The binder covers a patch of strands and loops on NPC intracellular cholesterol transporter 2 homolog a-like, a protein from the cat flea, Ctenocephalides felis. The binder is a nanobody of 125 residues.

Target sequence: MRLFVVFSYYCALGSSSYKSLQNVSDRNTPLPDSVEVAGCDRLPCSLKRGTDSLTEVKLTLPSDTATLAPYVKAKVGGLTVPYPLPPHLNNACDHLNDGAQCPLKKGDQVTYNLKVPVLQSYPSINLDLMVSLVDDSNESVVCFKIPCKVV

Starting nanobody: QVQLVESGGGSVQAGGSLRLSCAASGSTSNIIIYGWFRQAPGKEREGVAALITFLGYTYYANSVKGRFTVSLDNAKNTVYLQMNSLKPEDTALYYCAAAKPDFSKDFLGGDADYWGQGTQVTVSA

This is the structural model for those sequences.
Amino acid sequence: MRLFVVFSYYCALGSSSYKSLQNVSDRNTPLPDSVEVAGCDRLPCSLKRGTDSLTEVKLTLPSDTATLAPYVKAKVGGLTVPYPLPPHLNNACDHLNDGAQCPLKKGDQVTYNLKVPVLQSYPSINLDLMVSLVDDSNESVVCFKIPCKVV
Amino acid sequence: QVQLVESGGGSVQAGGSLRLSCAASGSTSNIIIYGWFRQAPGKEREGVAALITFLGYTYYANSVKGRFTVSLDNAKNTVYLQMNSLKPEDTALYYCAAAKPDFSKDFLGGDADYWGQGTQVTVSA
């Protein structure tokens, strides 16, 4: 049984600005086919300090896709902030299963392996991880949210 | 258990600068958000700037973006608001606020755990 994600929100990423607070109402956003957080069978998912959180994201490409970039935000205390990934993790094309490589075609079904480092210095808090994959047209091809707690 | 004491308010002419300070004392190790709010006479209190301590990111209201800077000196447990290019519309009582890891709350909406007493900023034309 997979942890399924049913979120109703927009990835308000028509631009590359993670620094702005966006007061955008949620509308239909592209949901992944599935999201599976390693070691998480019940929300909120535990994020263990000093480890990497691993998430398998299955999606169907809505269009021909030459590049694919992950953008991660954290919502903490009503604030949404960028959660920047290190450079070796900021290209989703390099983290696809089964030899899949960009460019991808509309209708391709791929599995993206999301790795989110959780620093030892983080406090014990609840946060929502908000994840978007953005294509070469600067459009979000999938958006989802994972309620988490740092342990 | 956390006390917040603001200072640095005063009167300044439009175009001028002020630096507000907020000294935090007590059980501050679990504070994850510091912020500045303001309230002008006859208006609702509004969030001006906030800082998330463990990520180092800052937020600003659109009306102050580019003119105000929030920062934290961890060694002194002091939050600053540097206010540049001040306008008469910035005249208000400015409050420091802080929140602990209780994340059902809307900090920018005014749901902070601790509040200072406020410091007056007056900007004359």
């Amino acid at each position: 049984m997979r942890l399924f994600v049913v979120f109703s929100y927009y990835c308000a990423l028509g631009s590359s600005s993670y620094k702005s607070l966006q007061n955008v109402s949620d509308r239909n956003t592209p949901l992944p086919d599935s999201v599976e957080v390693a070691g998480c069978d019940r929300l909120p998912c535990s994020l263990k300090r000093g480890t990497d959180s691993l998430t398998e994201v299955k999606l169907t490409l809505p269009s021909d896709t030459a590049t694919l970039a992950p953008y991660v935000k954290a919502k903490v205390g009503g604030l949404t902030v960028p959660y920047p990934l290190p450079p070796h993790l900021n290209n989703a094309c390099d983290h696809l299963n089964d030899g899949a490589q960009c460019p991808l075609k509309k209708g391709d079904q791929v599995t993206y392996n999301l790795k989110v480092p959780v620093l030892q210095s983080y406090p014990s808090i609840n946060l929502d991880l908000m994840v978007s994959l953005v294509d070469d047209s600067n459009e979000s091809v999938v958006c989802f949210k994972i309620p988490c707690k740092v342990v | 258990q956390v006390q917040l004491v603001e200072s640095g308010g005063g009167s300044v002419q439009a175009g001028g600068s002020l630096r507000l300070s907020c000294a935090a004392s007590g059980s501050t190790s679990n504070i994850i958000i510091y912020g500045w709010f303001r309230q002008a006479p006859g208006k609702e209190r509004e969030g001006v700037a906030a800082l998330i301590t463990f990520l180092g990111y800052t937020y600003y209201a659109n009306s102050v973006k580019g003119r105000f800077t929030v920062s934290l000196d961890n060694a002194k447990n002091t939050v600053y608001l540097q206010m540049n290019s001040l306008k008469p519309e910035d005249t208000a009582l400015y409050y420091c606020a802080a929140a602990k890891p209780d994340f059902s709350k809307d900090f920018l909406g005014g749901d902070a755990d601790y509040w200072g007493q406020g410091t007056q900023v007056t900007v004359s034309a």

The patch spans target residues A74 to P84 and Y122 to L127, and all three of the nanobody's binding loops, CDR1 to CDR3, reach it. Numbering is sequential along each chain and follows no antibody scheme. Every structure and binding effect here is computed, not measured. Substitutions are always in the binder, and each design is compared with the baseline, the best design so far.

## Design 1: Y59V

If Y59V were built, would it beat the starting nanobody at binding?

Result: Most likely, yes, by prediction. In CDR2, the tyrosine only grazes target L79, and the valine only grazes target V81. Binder F54 and F103 lose contact with target V76 and N126, respectively. These contacts do not explain the gain. Y59V enters the baseline.

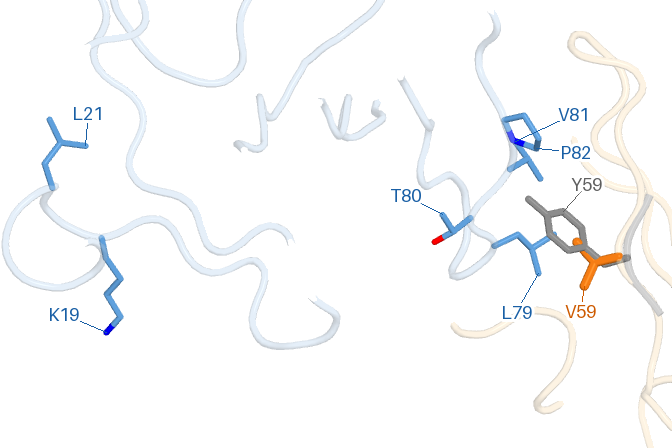
Y59V near target L79, T80 and V81, with the old side chain gray, the new one orange and target residues blue. Only one of the repeated predictions is pictured each time, with dashes for its possible hydrogen bonds; the text counts only contacts that most of the models share.

## Design 2: P101M

Is the P101M variant a stronger binder?

Result: Yes, it is predicted to be stronger. The CDR3 proline rests against target I125, while methionine reaches both I125 and P123. Its longer, flexible side chain probably covers more of this nonpolar loop. P101M is kept.

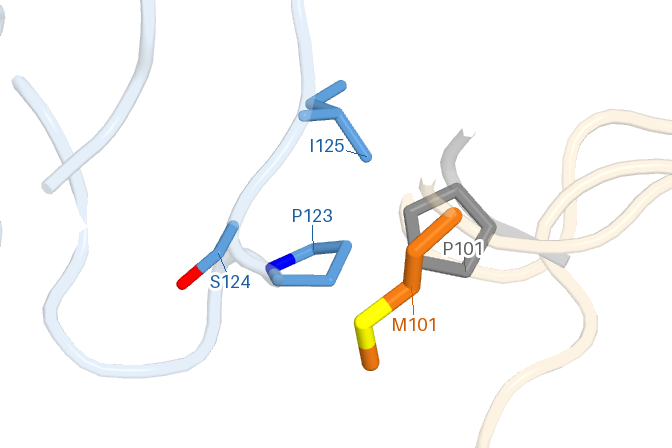
P101M beside target P123, S124 and I125.

## Design 3: I33P

Does I33P bind more tightly or more loosely than the baseline?

Result: Far more loosely, the prediction says. I33, in CDR1, lies against target L79, and with proline no reliable binding arrangement emerges. Proline may both give up that hydrophobic contact and distort the backbone. I33 stays.

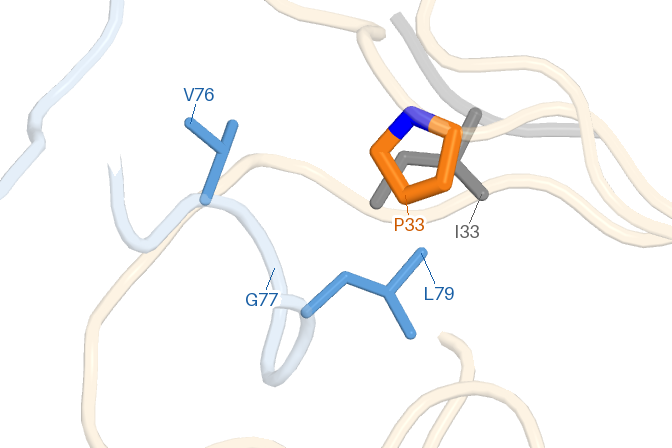
I33P near target V76, G77 and L79.

## Design 4: F54R

Should F54R be considered a gain-of-binding variant?

Result: No, a large loss is predicted. The CDR2 phenylalanine nestles against target Y122, P123 and I125, whereas the arginine variant cannot be placed with any certainty. A charged group is probably a poor replacement for a ring among these largely nonpolar side chains. F54 stays.

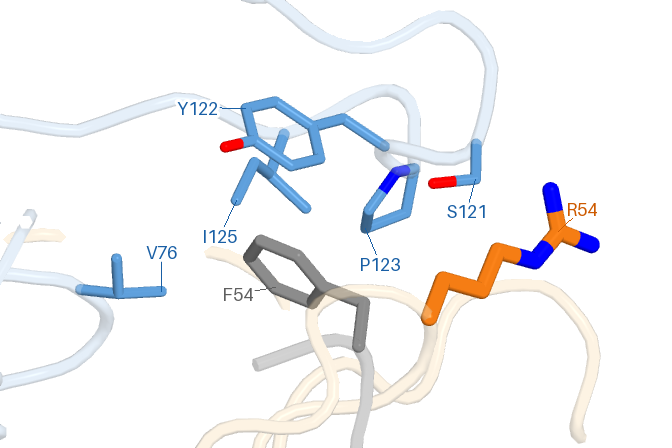
F54R beside target Y122, P123 and I125.

## Design 5: S104D/L108F

Would S104D/L108F, both in CDR3, outdo the baseline?

Result: Most likely, according to the model. Position 104 makes no lasting target contact as either residue. F108 leans on target L79 as the leucine does, perhaps offering it a broader face. Binder F54 regains target V76, while binder K105 loses a backbone hydrogen bond to target G78. Neither substitution can be credited alone, and both carry forward.

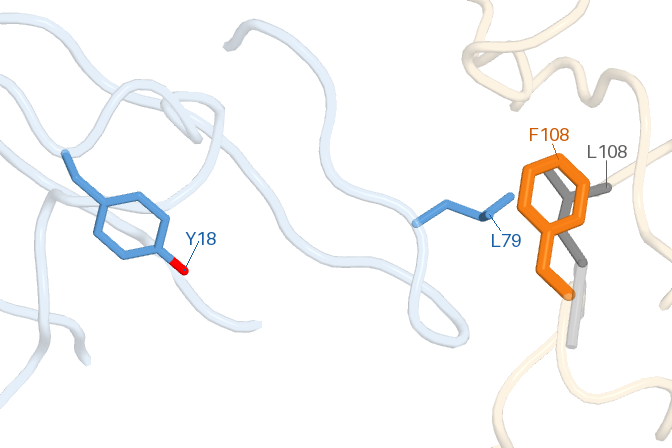
L108F with target Y18 and L79.

## Design 6: T58S

Does T58S make a stronger binder?

Result: Yes, stronger in the prediction. Threonine and serine alike only skim target V81 from CDR2. Nearby, binder L55 picks up target Y83, while F54 lets go of target V76. Removing a methyl group may let the loop settle differently, but the contacts give no clear cause. T58S is kept.

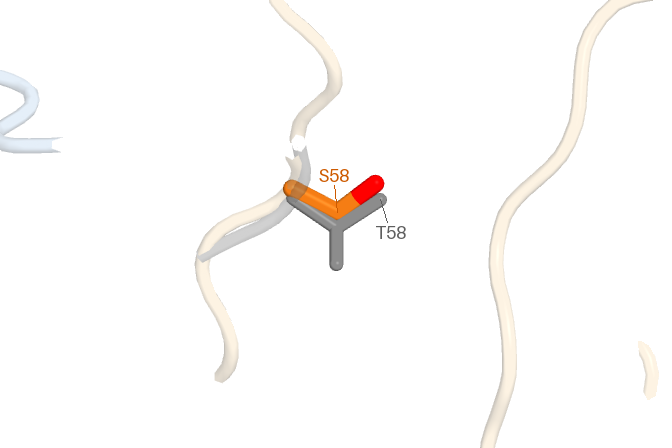
T58S, with no target residue close enough to be drawn.

## Design 7: L55N/F108S

Is binding tighter or looser with L55N/F108S?

Result: It is expected to be much looser. In the baseline, L55 of CDR2 meets target Y83 and Y122, and F108 of CDR3 meets target L79. The variant yields no dependable complex. Polar replacements plausibly weaken both hydrophobic contacts, though their shares cannot be separated. Neither is kept.

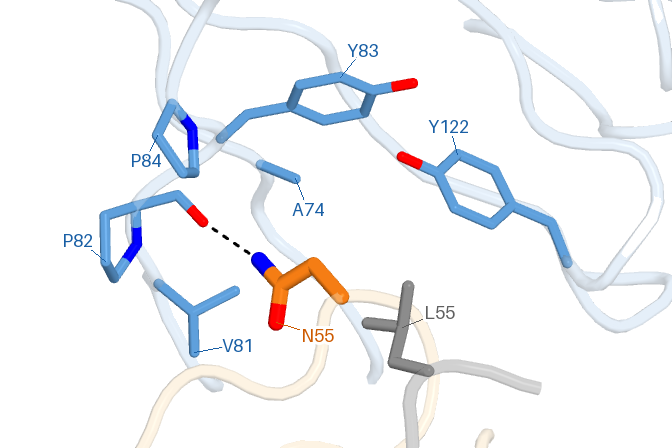
L55N near target Y83, P84 and Y122.

## Design 8: D106N

Does D106N count as a gain of binding?

Result: No, the predicted effect is about neutral. Both side chains merely brush target G77 and G78 from CDR3, which suggests that the negative charge matters little here. The baseline keeps D106.

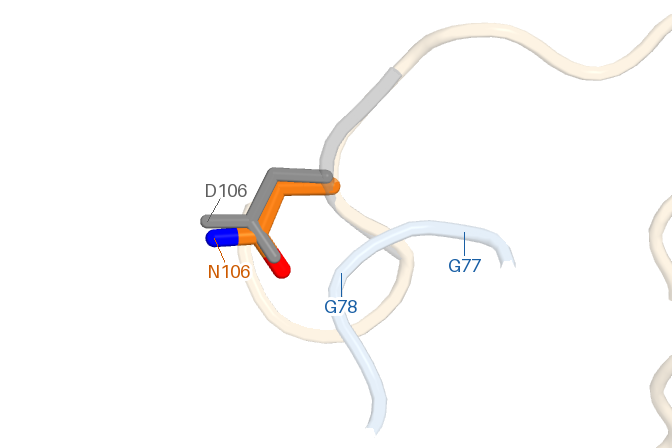
D106N beside target G77 and G78.

## Design 9: D102F/F108V

If D102F/F108V were made, would it beat the baseline?

Result: Probably not; it is predicted to fall far short. In CDR3, D102 has no stable target contact, while F102 reaches target S124. V108 still touches target L79. Valine may cover that leucine less well, or losing the aspartate may unsettle the loop; the contacts do not decide it. Both are dropped.

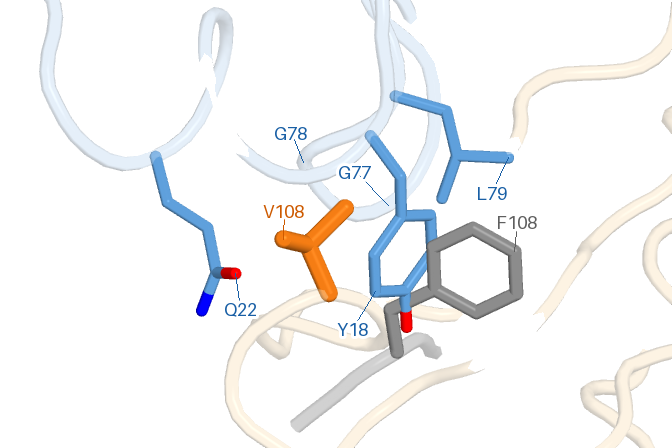
F108V near target G77, G78 and L79.

## Design 10: Y57N/V59T/D106Y

Is Y57N/V59T/D106Y a stronger binder?

Result: Yes, it is computed to be stronger. In CDR2, N57 gives up the tyrosine's contact with target P84, keeps V81 and P82, and adds a hydrogen bond to the P82 backbone. T59 settles against target L79 and V81, which the valine only grazes. In CDR3, Y106 rests on target G78, turning a glancing contact into a fuller one. Binder F54 also reaches target L127.

An amide suits exposed backbone, and a flat ring can lie close to glycine, which has no side chain. Any of these changes could contribute, and all three substitutions are kept.

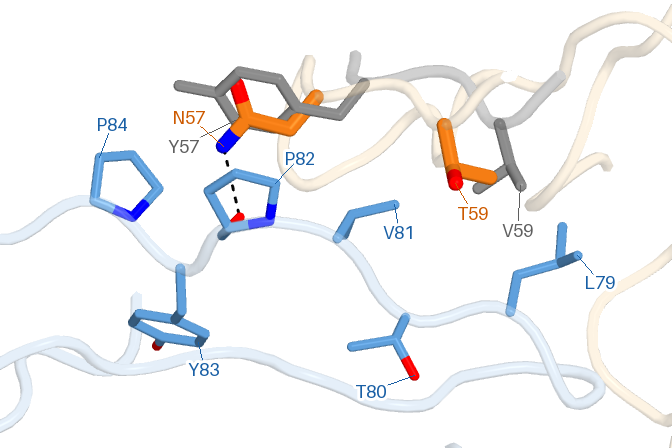
Y57N and V59T along target L79, T80, V81 and P82.

## Design 11: I52L/K105Q/F107Y

Does I52L/K105Q/F107Y hold the target more tightly or more loosely?

Result: Far more loosely, as modelled. In CDR2, L52 retains the isoleucine's contacts with target V76, L79 and V81. In CDR3, Q105 loses the lysine's faint touch on target G77 and G78. Y107 only skims G77, lacking the phenylalanine's backbone hydrogen bond to it and its contact with target L79.

The binder shifts: its A50 gains target L79, but its F54, M101 and F103 lose target L127, P123 and G77, respectively. The lost hold at 107 is a plausible but unproven cause. The baseline stands.

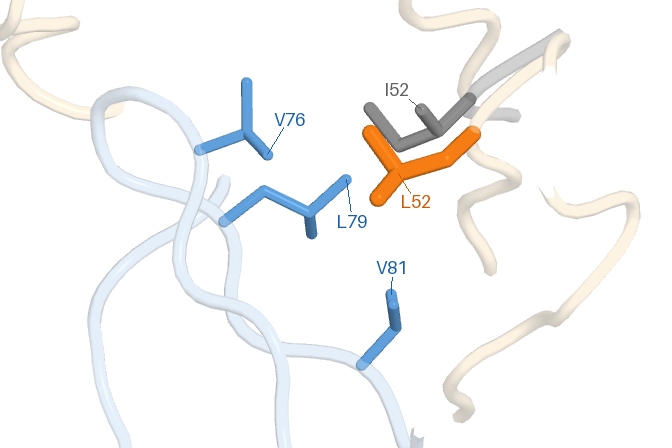
I52L against target V76, L79 and V81.

## Design 12: T59Y

Should T59Y be considered a gain-of-binding variant?

Result: No, it is predicted to lose heavily. T59 fits against target L79 and V81, and restoring the original tyrosine leaves no trustworthy placement. The starting nanobody accommodates this ring, so the intervening substitutions may have left less room for it. T59 stays.

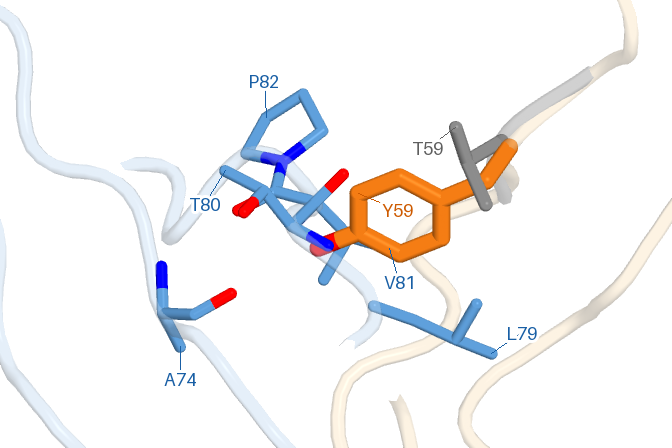
T59Y laid onto the earlier design's pose, near target L79, T80 and V81.

## Design 13: I52V/S58I/F103L

Would I52V/S58I/F103L improve on the baseline?

Result: Probably not; computed binding is much weaker. In CDR2, the shorter V52 keeps target L79 and V81 but loses V76. I58 presses on target V81, which serine only brushes, while neighboring binder T59 loses both L79 and V81. In CDR3, L103 meets target N126 in place of the phenylalanine's G77. Disrupted CDR2 packing may be responsible, but no substitution is isolated. None is kept.

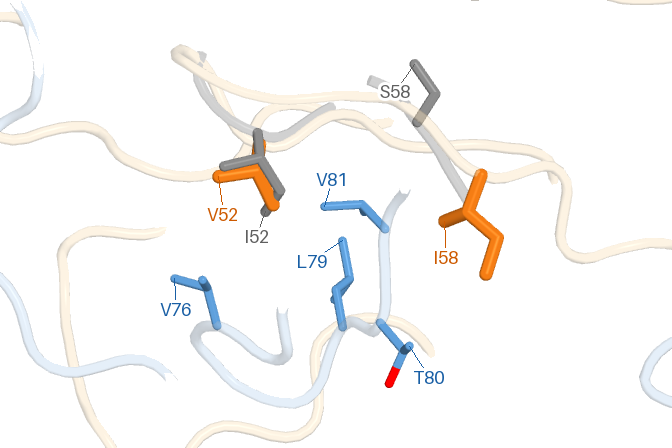
I52V and S58I near target V76, L79 and V81.

## Design 14: L55A/T59N/Y106V

Is the L55A/T59N/Y106V variant a stronger binder?

Result: No, it is predicted to be far weaker. The substitutions replace L55 against target Y83 and Y122, T59 against target L79 and V81, and Y106 against target G78. No convincing complex forms in the model. Together they remove nonpolar surface at each site, a likely reason for the loss. The baseline is unchanged.

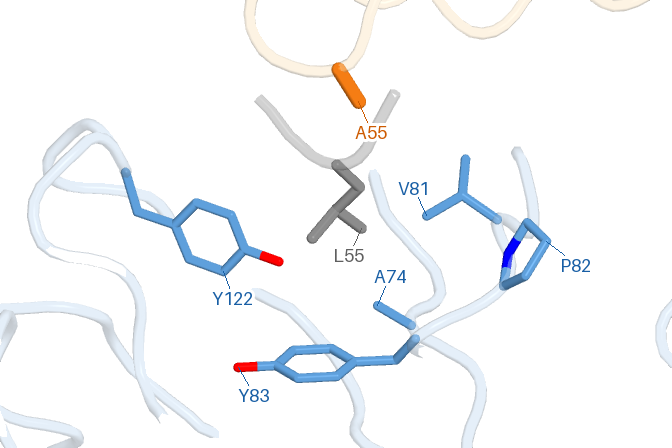
L55A near target P82, Y83 and Y122.

## Design 15: S58R/Y106L/F108L

Does S58R/Y106L/F108L bind more tightly or more loosely?

Result: Much more loosely, by prediction. A long, charged arginine replaces the serine skirting target V81 and P82, and leucines replace the rings on target G78 and L79. The binder's position becomes uncertain. Earlier designs tolerate L108, so crowding at 58 or the combination may be the trouble. All three are dropped.

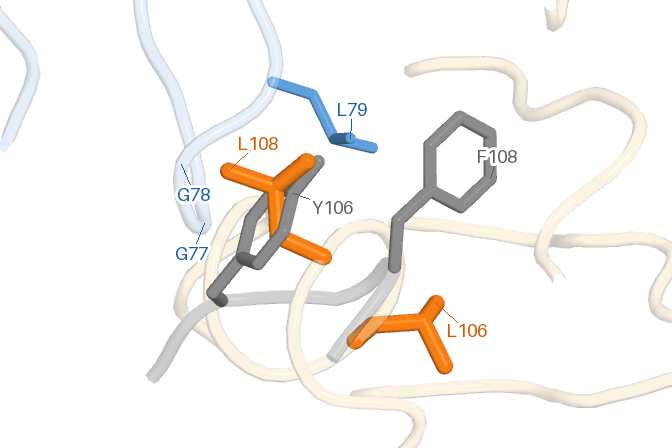
Y106L and F108L laid onto the earlier design's pose, beside target G77, G78 and L79.

## What this target wants

Design 10 is the best overall, with predicted binding far better than the start and a confidently modelled interface. It carries Y57N/T58S/Y59T/P101M/S104D/D106Y/L108F.

Final sequence: QVQLVESGGGSVQAGGSLRLSCAASGSTSNIIIYGWFRQAPGKEREGVAALITFLGNSTYANSVKGRFTVSLDNAKNTVYLQMNSLKPEDTALYYCAAAKMDFDKYFFGGDADYWGQGTQVTVSA

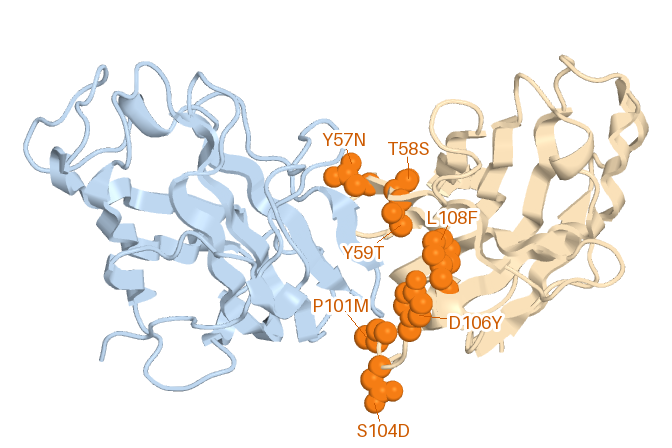
The final complex, with the target pale blue, the binder pale orange and side chains that differ from the start as orange spheres.

The predictions favor hydrophobic cover on two areas. Around target V76, L79 and V81, the binder supplies I33, I52, F107 and F108, with compact T59 alongside. Around target Y83, Y122, P123, I125 and L127, it supplies I32, aromatic F54, L55 and flexible M101.

They also favor a small serine at binder position 58, rings at 103 and 106 against target G77 and G78, and hydrogen bonds to the target backbone, from the N57 side chain to P82 and from the F107 backbone to G77.

Single substitutions argue against proline at 33, arginine at 54 and, in the final setting, tyrosine at 59. Evidence from combinations is less direct, but it disfavors smaller or polar residues at 55 and 108, bulk at 58, and changes to I52, F103, Y106 or F107.